# Fitting a nanobody to a helix and its neighboring strands

How does a binder cover exposed hydrocarbon without stranding the charged groups beside it? That is the problem on this WGR domain-containing protein from Aliarcobacter lanthieri, where a helix and nearby strands mix greasy side chains with lysine, glutamate and serine. Every structure and binding effect here comes from computation, not experiment.

The target: MTVVLKKSVNKNERYYNISILANLFGDYIVERIFGNTRYSSPTGHLKSIFTNKKEAYSYLEKILSSKIKKGYKIFSSSIDTNYEHKRNI

The starting nanobody: QVQLQESGGGLVQAGGSLRLSCAASRSDGYPIFTNWYRQPPGMQRELVATILFSGVENYADSVKGRFTISRDRARNTVYLQMNSLKPEDTGVYYCNAILVSESTPLPRQYWGQGTQVTVSS

Predicted starting complex, target first:
């Protein structure tokens, strides 16, 4: 699952991509990739690992709520098992 | 399997109002997102509004201040109140939900059939 958030700041666009994946060991990985769309490389790339599904999705909701309060807008949300790597990250 | 049923679409004059409803047939998980999308004639489907499980709301810039998303948990229903409608709001409106359940490691996505909204000038 991937959520793409965007925020316009003057003439710049910032992005914040949040992905959550389950691995073969039953862990839940929350990945966050963020930066400015004018550059080819992200500003940051963070991973958090959870052994509990409820904690992982609660963490996702916390991040989403925080970014929306900072003026980010949800641009898309998707579930695509073949293309979880997403073109915008 | 969850089924989503949209209703409340129709023909309305510019400046008018409509309320769309999205009723879920059952819920054996929780909806982490419930979204409204629209597809204008000849264009790609676009995100209009989102409500998180926590109740946090998010809107596309084109509808902010005119549209309001809300939820009635008791009826498993999400609403889109559309005020000050413009001809550019014309399109097929789709309800979309992403559910997390205890029985599956991955979330599941569900779509409604869509409801037509036509705004005449």
């Amino acid at each position: 699952m991937t959520v793409v958030l965007k925020k316009s700041v003057n003439k710049n666009e910032r992005y914040y991509n949040i992905s959550i994946l389950a691995n073969l060991f039953g862990d839940y990985i929350v990945e966050r990739i963020f930066g400015n769309t004018r550059y080819s490389s992200p500003t940051g790339h963070l991973k958090s690992i959870f052994t509990n599904k409820k904690e992982a999705y609660s963490y996702l909701e916390k991040i989403l709520s925080s970014k929306i309060k900072k003026g980010y807008k949800i641009f898309s949300s998707s579930i695509d098992t073949n293309y979880e790597h997403k073109r915008n990250i | 399997q969850v089924q989503l049923q949209e209703s409340g679409g129709g023909l309305v004059q510019a400046g008018g109002s409509l309320r769309l409803s999205c009723a879920a047939s059952r819920s054996d998980g929780y909806p982490i997102f419930t979204n409204w999308y629209r597809q204008p004639p000849g264009m790609q489907r676009e995100l209009v509004a989102t409500i998180l499980f926590s109740g946090v709301e998010n809107y596309a810039d084109s509808v902010k201040g005119r549209f309001t998303i809300s939820r009635d948990r008791a009826r498993n229903t999400v609403y889109l109140q559309m005020n000050s409608l413009k001809p550019e709001d014309t399109g097929v409106y789709y309800c979309n939900a992403i559910l997390v359940s205890e029985s599956t490691p991955l979330p599941r996505q569900y779509w409604g059939q869509g409801t037509q909204v036509t705004v005449s000038s």

Numbering runs sequentially along each chain, without an antibody scheme. Replaced residues always belong to the nanobody, and the residues they contact belong to the target. Each design is compared with the reference, the best so far, initially the starting sequence.

## The hydrophobic patch and its rim

We begin with F33W, P107E and R108F. In CDR1, Phe33 rests against Met1, Val3 and Leu64; in CDR3, Pro107 meets Met1, Tyr57 and Ile79, which Arg108 grazes. According to the prediction, the binder holds about as well as before. Trp33 adds Leu60, Glu107 hydrogen-bonds to Tyr57 and Phe108 finds Tyr83, but the pose shifts and the binder's Ile32 loses Met1, perhaps offsetting those gains.

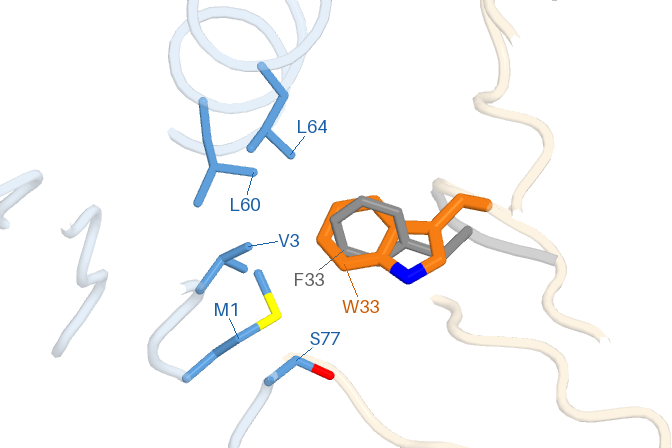
F33W beside Met1, Val3, Leu60, Leu64 and Ser77, with the old side chain gray, the new one orange and target residues blue. These views use one predicted model apiece and draw its polar contacts as dashes; the description keeps to bonds found in a majority of the models.

P105L replaces a CDR3 proline that brushes Tyr28 and Lys53. In this model, it appears to leave the binder worse at binding. No reliable pose emerges; proline's backbone constraint may help shape the loop.

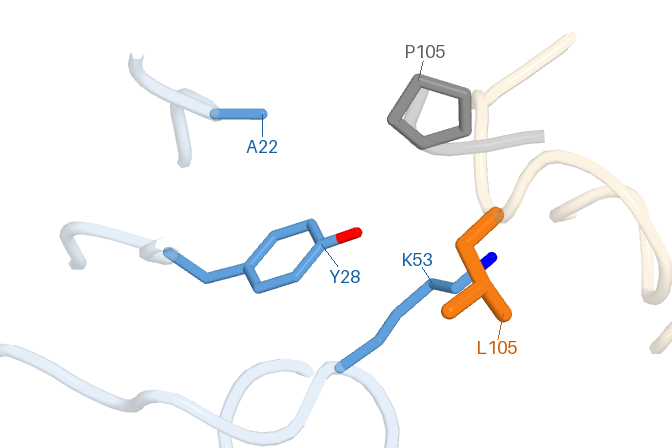
P105L, overlaid on the earlier pose, near Ala22, Tyr28 and Lys53.

N35K lengthens a residue that just reaches Ser77. Its predicted effect on binding is neutral. Lys35 hydrogen-bonds to Ser77 and the binder's Ser54 meets Glu61, while its Ile32 loses Met1, apparently an even trade.

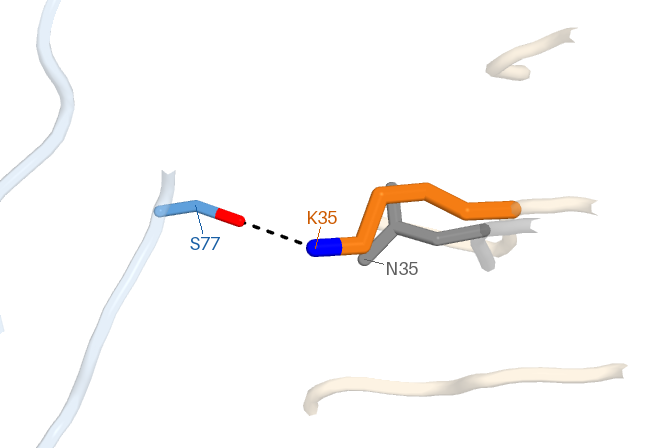
N35K beside the target's Ser77.

F53L, S54G and Y59L alter CDR2. Phe53 bonds to Glu61 through backbone, Ser54 skims Glu61 and Ser65, and Tyr59 skims Lys73. The prediction makes the binder no better or worse at holding on. Leu53 keeps its bond, and Gly54 and Leu59 gain backbone hydrogen bonds to Glu61 and Lys73, respectively. The ring at 53 seems dispensable.

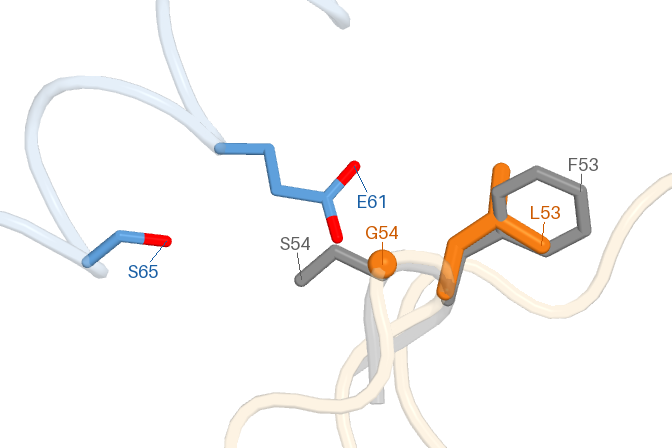
S54G and F53L near Glu61 and Ser65.

Next come N35Y, E102I and T104F. Asn35 grazes Ser77, Glu102 grazes Lys53, and Thr104 has a backbone hydrogen bond with that lysine. In this model, binding appears weaker. The pose is uncertain, though greasy replacements may be poor company for a charged amine.

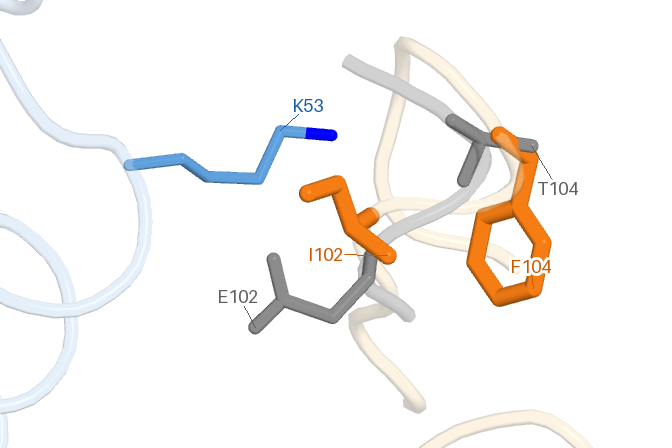
T104F and E102I near the target's Lys53.

## Between helix and strands

L52H, V56L and I98F change hydrophobic contacts: Leu52 with Leu64, Val56 with Ser65 and Ile68, and Ile98 with Ile79. The predicted effect is strongly detrimental. Without a dependable pose, no single replacement can be blamed, although polar histidine may fit badly against leucine.

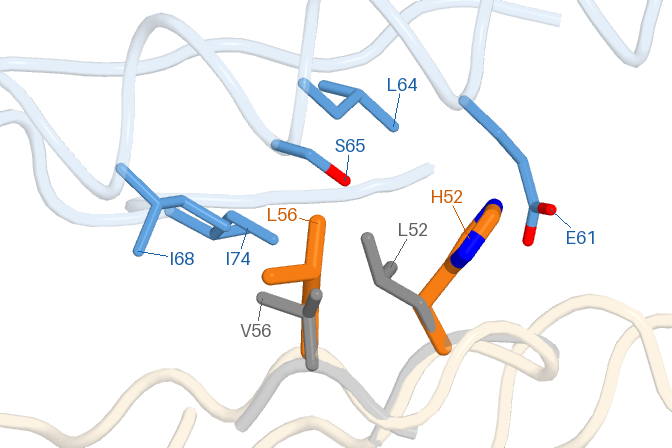
L52H and V56L, overlaid on the earlier pose, near Glu61, Leu64, Ser65, Ile68 and Ile74.

Another design combines F33W, I98Y and L106I. Phe33 covers Met1, Val3 and Leu64, Ile98 touches Ile79, and Leu106 has no lasting partner. According to the prediction, the binder holds less well, and its placement is unclear. Trp33 was tolerated earlier, so suspicion falls on its companions or on crowding between the two rings.

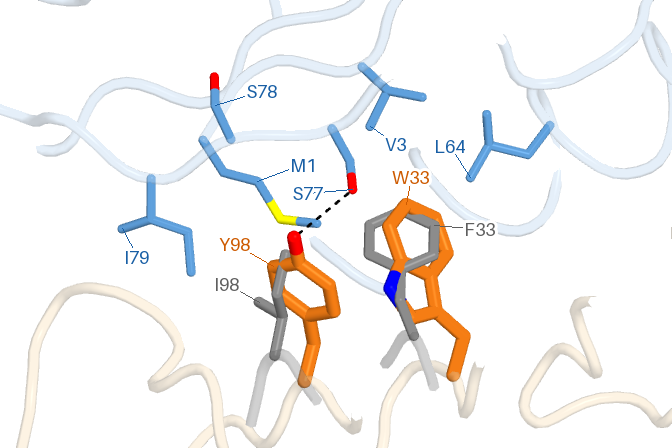
F33W and I98Y near Met1, Val3, Leu64, Ser77, Ser78 and Ile79.

S103D puts a negative charge where CDR3 makes no consistent contact. Modelled binding appears unchanged. Asp103 only skirts Lys53, probably too loosely to matter, even though the binder's Tyr30 gains a hydrogen bond to Glu61 and its Asp61 meets Lys73.

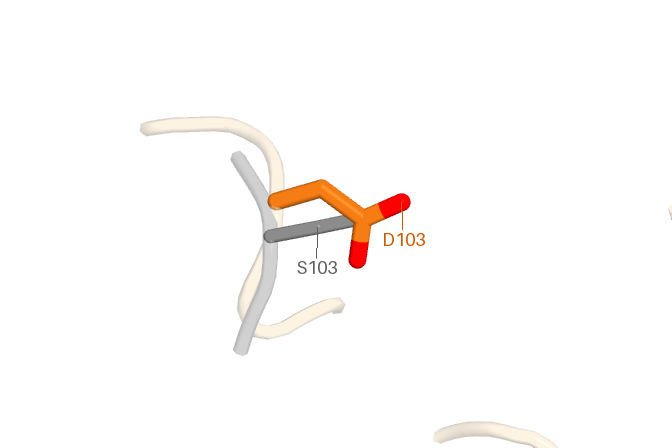
S103D, with no target residue close enough to draw.

F33Y, T50Q and S103T replace the ring over Met1, Val3 and Leu64, the threonine against Ile74, and that uncommitted serine. The effect on predicted binding is severely unfavorable. No trustworthy pose results; burying a hydroxyl or amide against hydrocarbon could be costly.

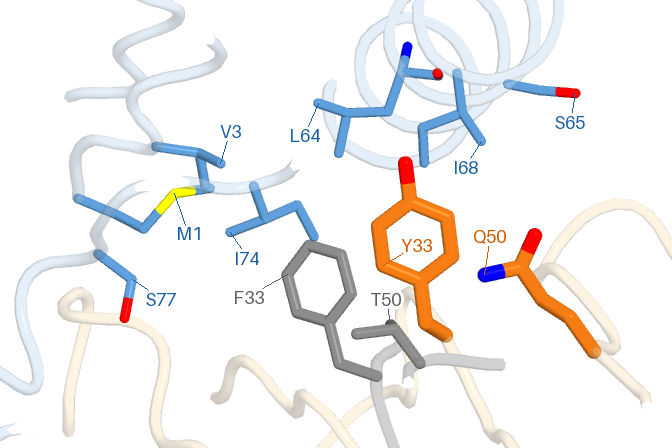
F33Y and T50Q near Met1, Val3, Leu64, Ser65, Ile68, Ile74 and Ser77.

## The polar face of the helix

Now consider F53K, V100F and E102W. Phe53 has its backbone bond to Glu61, Val100 nestles against Lys53 and Tyr57, and Glu102 brushes Lys53. The prediction makes the binder worse at holding the target. The pose is unresolved, but two large rings may overcrowd CDR3, masking any benefit from lysine near Glu61.

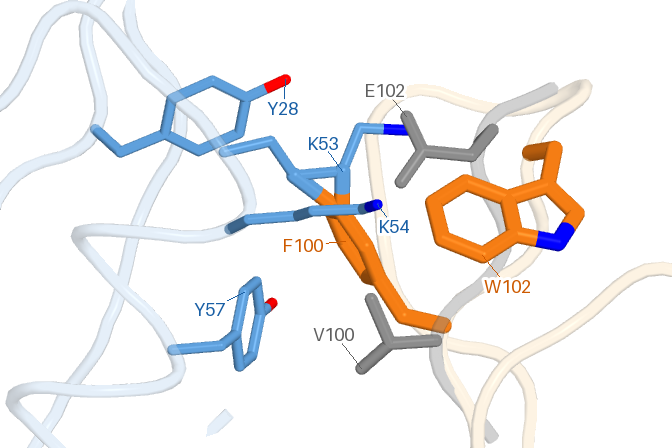
V100F and E102W near Tyr28, Lys53, Lys54 and Tyr57.

Y30R, F53R and S54D introduce charges along the helix. Tyr30 grazes Tyr57, Phe53 bonds to Glu61 through backbone, and Ser54 lightly touches Glu61 and Ser65. In this model, the binder appears better at binding, and the design becomes the reference. Both arginines form salt bridges with Glu61, Arg30 hydrogen-bonds to Ser58, and Asp54 to Ser65. The binder's Pro105 also settles against Tyr28 and makes a backbone bond with Tyr57. Matching the helix's polar groups probably helps, though the replacements share the credit.

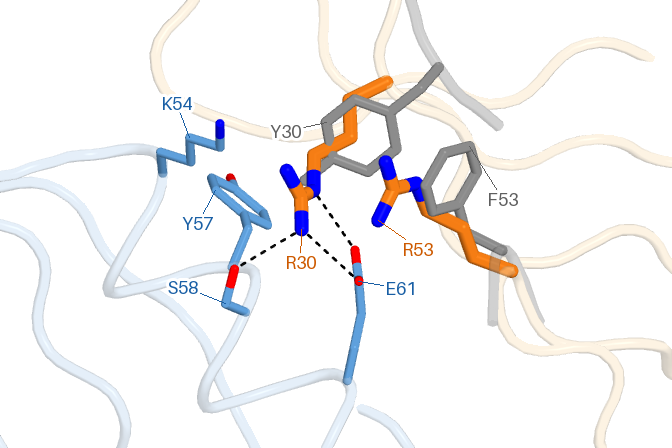
Y30R and F53R near Lys54, Tyr57, Ser58 and Glu61.

## The strands and the helix end

I98F, on its own, enlarges the residue touching Ile79. Its predicted effect is favorable, and it joins the reference. Phe98 spans Met1, Ser77, Ser78 and Ile79, apparently covering surface that isoleucine cannot reach. Its earlier poor showing likely reflects its companions or the different background.

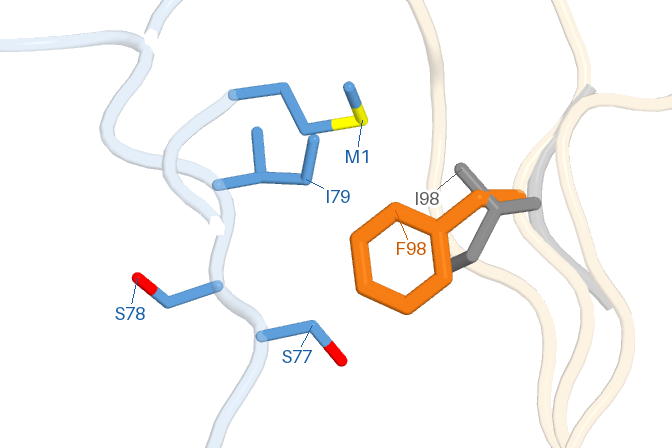
I98F among Met1, Ser77, Ser78 and Ile79.

V56T, N58S and S101G follow. Val56 and Asn58 both lean on Ile68, Asn58 hydrogen-bonds to the Ile74 backbone, and Ser101 has a backbone bond with Lys53. According to the prediction, the binder holds better, so all are carried forward. Thr56 keeps Ile68, reaches Lys69 and hydrogen-bonds to Ser65, plausibly because it offers valine's shape with a hydroxyl. Ser58 keeps Ile68 but loses the Ile74 bond, while Gly101 retains its own bond. The binder's Lys64 also no longer sits near Lys73, which may relieve repulsion.

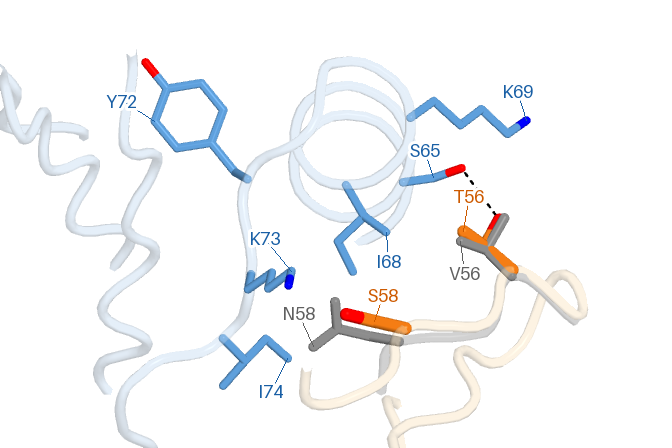
N58S and V56T near Ser65, Ile68, Lys69, Tyr72, Lys73 and Ile74.

F33L, E57L and S103P touch all three loops. Phe33 now meets Met1, Val3, Leu64 and Ser77, while Glu57 grazes Ile68 and Ser103 grazes Lys53. Modelled binding appears no better or worse. Leu33 keeps only Met1, and the other two remain peripheral. The binder's Ser58 bonds to the Ile74 backbone, but its Lys64 approaches Lys73 again and its Glu102 loses a backbone bond with Lys53, so the changes may cancel.

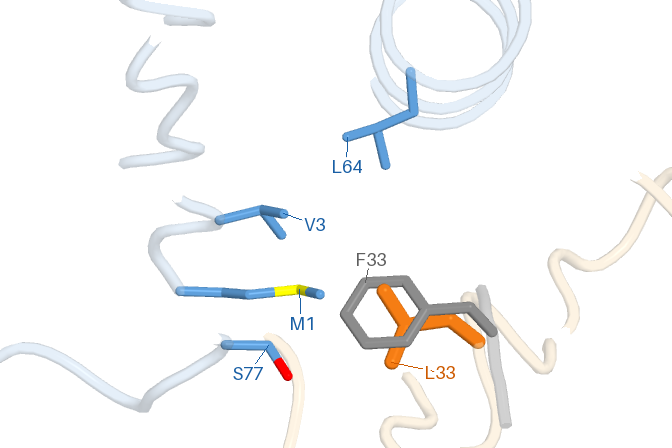
F33L near Met1, Val3, Leu64 and Ser77.

Q109E adds charge to a residue resting on Ile79. The computed effect on binding is neutral. Glu109 merely brushes Ser77 and Ile79, suggesting that this edge contact matters little.

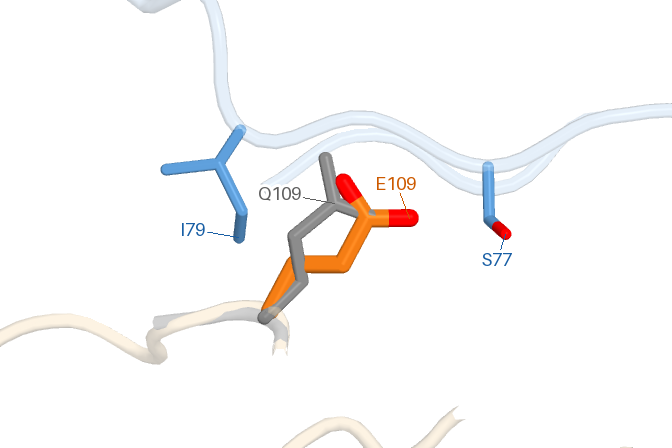
Q109E near Ser77 and Ile79.

## Where CDR2 and CDR3 meet the target

In the design with R53M, S103T and L106Y, the outgoing Arg53 has a salt bridge to Glu61, Ser103 skims Lys53, and Leu106 now lies against Leu21 and Ala22. The prediction makes the binder much worse at holding on. Met53 hardly reaches Glu61, Thr103 stays marginal, and Tyr106 leaves its strand partners to graze Tyr57. Losing a charge pair and a hydrophobic contact together likely explains the drop.

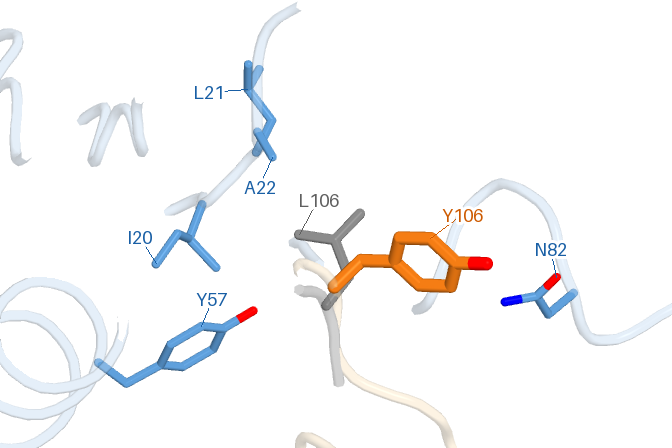
L106Y near Ile20, Leu21, Ala22, Tyr57 and Asn82.

F33L returns with L99A and E102P. Phe33 covers Met1, Val3, Leu64 and Ser77, Leu99 has no regular partner, and Glu102 has a backbone bond with Lys53. In this model, binding appears better, making this the reference. Leu33 retains only Met1, Ala99 stays out of contact and Pro102 preserves the bond. The binder's Leu47 gains Phe75 and its Ser58 bonds to the Ile74 backbone, while its Thr56 loses Lys69. These contacts don't clearly explain the gain; proline may steady CDR3.

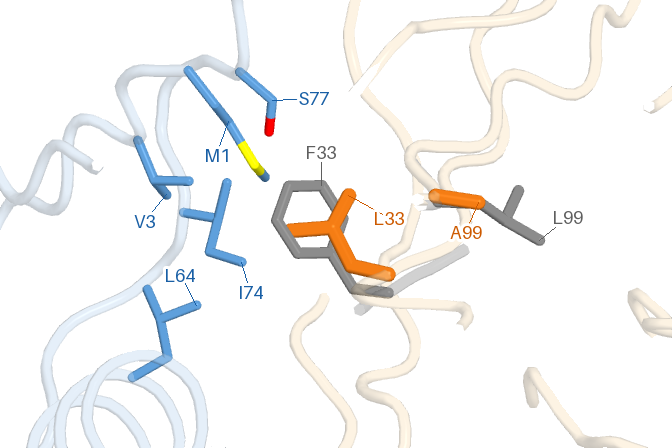
F33L and L99A near Met1, Val3, Leu64, Ile74 and Ser77.

D54E, S58I and V100P change the hydrogen-bond partner of Ser65, the serine engaging Ile68 and the Ile74 backbone, and the valine against Lys53 and Tyr57. The predicted effect is sharply detrimental. No credible pose is found; longer side chains may spoil CDR2's short-range bonds, or proline may distort CDR3.

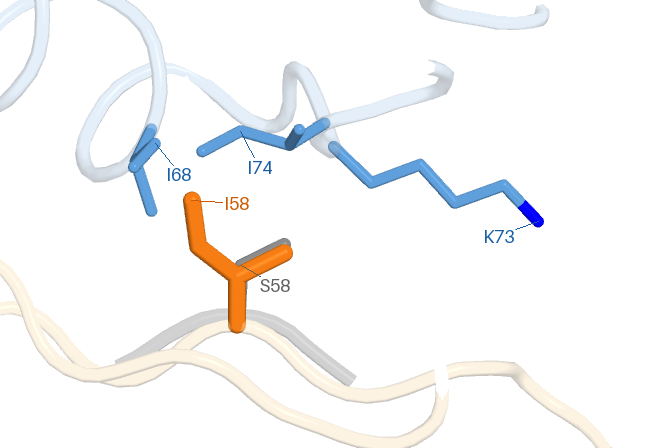
S58I, overlaid on the earlier pose, near Ile68, Lys73 and Ile74.

## What this target wants

The best design carries Y30R, F33L, F53R, S54D, V56T, N58S, I98F, L99A, S101G and E102P. It is predicted to bind far better than the start, with a confidently modelled interface.

Its sequence: QVQLQESGGGLVQAGGSLRLSCAASRSDGRPILTNWYRQPPGMQRELVATILRDGTESYADSVKGRFTISRDRARNTVYLQMNSLKPEDTGVYYCNAFAVGPSTPLPRQYWGQGTQVTVSS

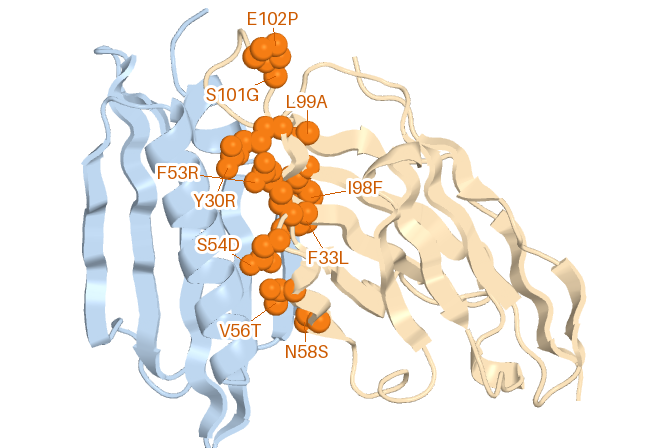
The final complex, with the target pale blue, the binder pale orange and side chains that differ from the start as orange spheres.

Along the helix, the predictions favor arginines at binder positions 30 and 53 for Glu61, short hydrogen-bonding side chains at 54 and 56 for Ser65, and serine at 58 beside the Ile74 backbone. Over the hydrophobic surface, they favor phenylalanine at 98, the only gain traced to a single replacement, supported by nonpolar residues at 32, 33, 47 and 52. In CDR3, they favor keeping Val100, Pro105, Leu106 and Pro107 against the target, with backbone bonds to its Lys53.

Replacing Pro105 with leucine is disfavored on its own. More tentatively, since these replacements came in groups, the predictions argue against large rings at 100, 102, 104 and 106, more polar side chains at 33, 50 and 52, and giving up the salt bridge from Arg53.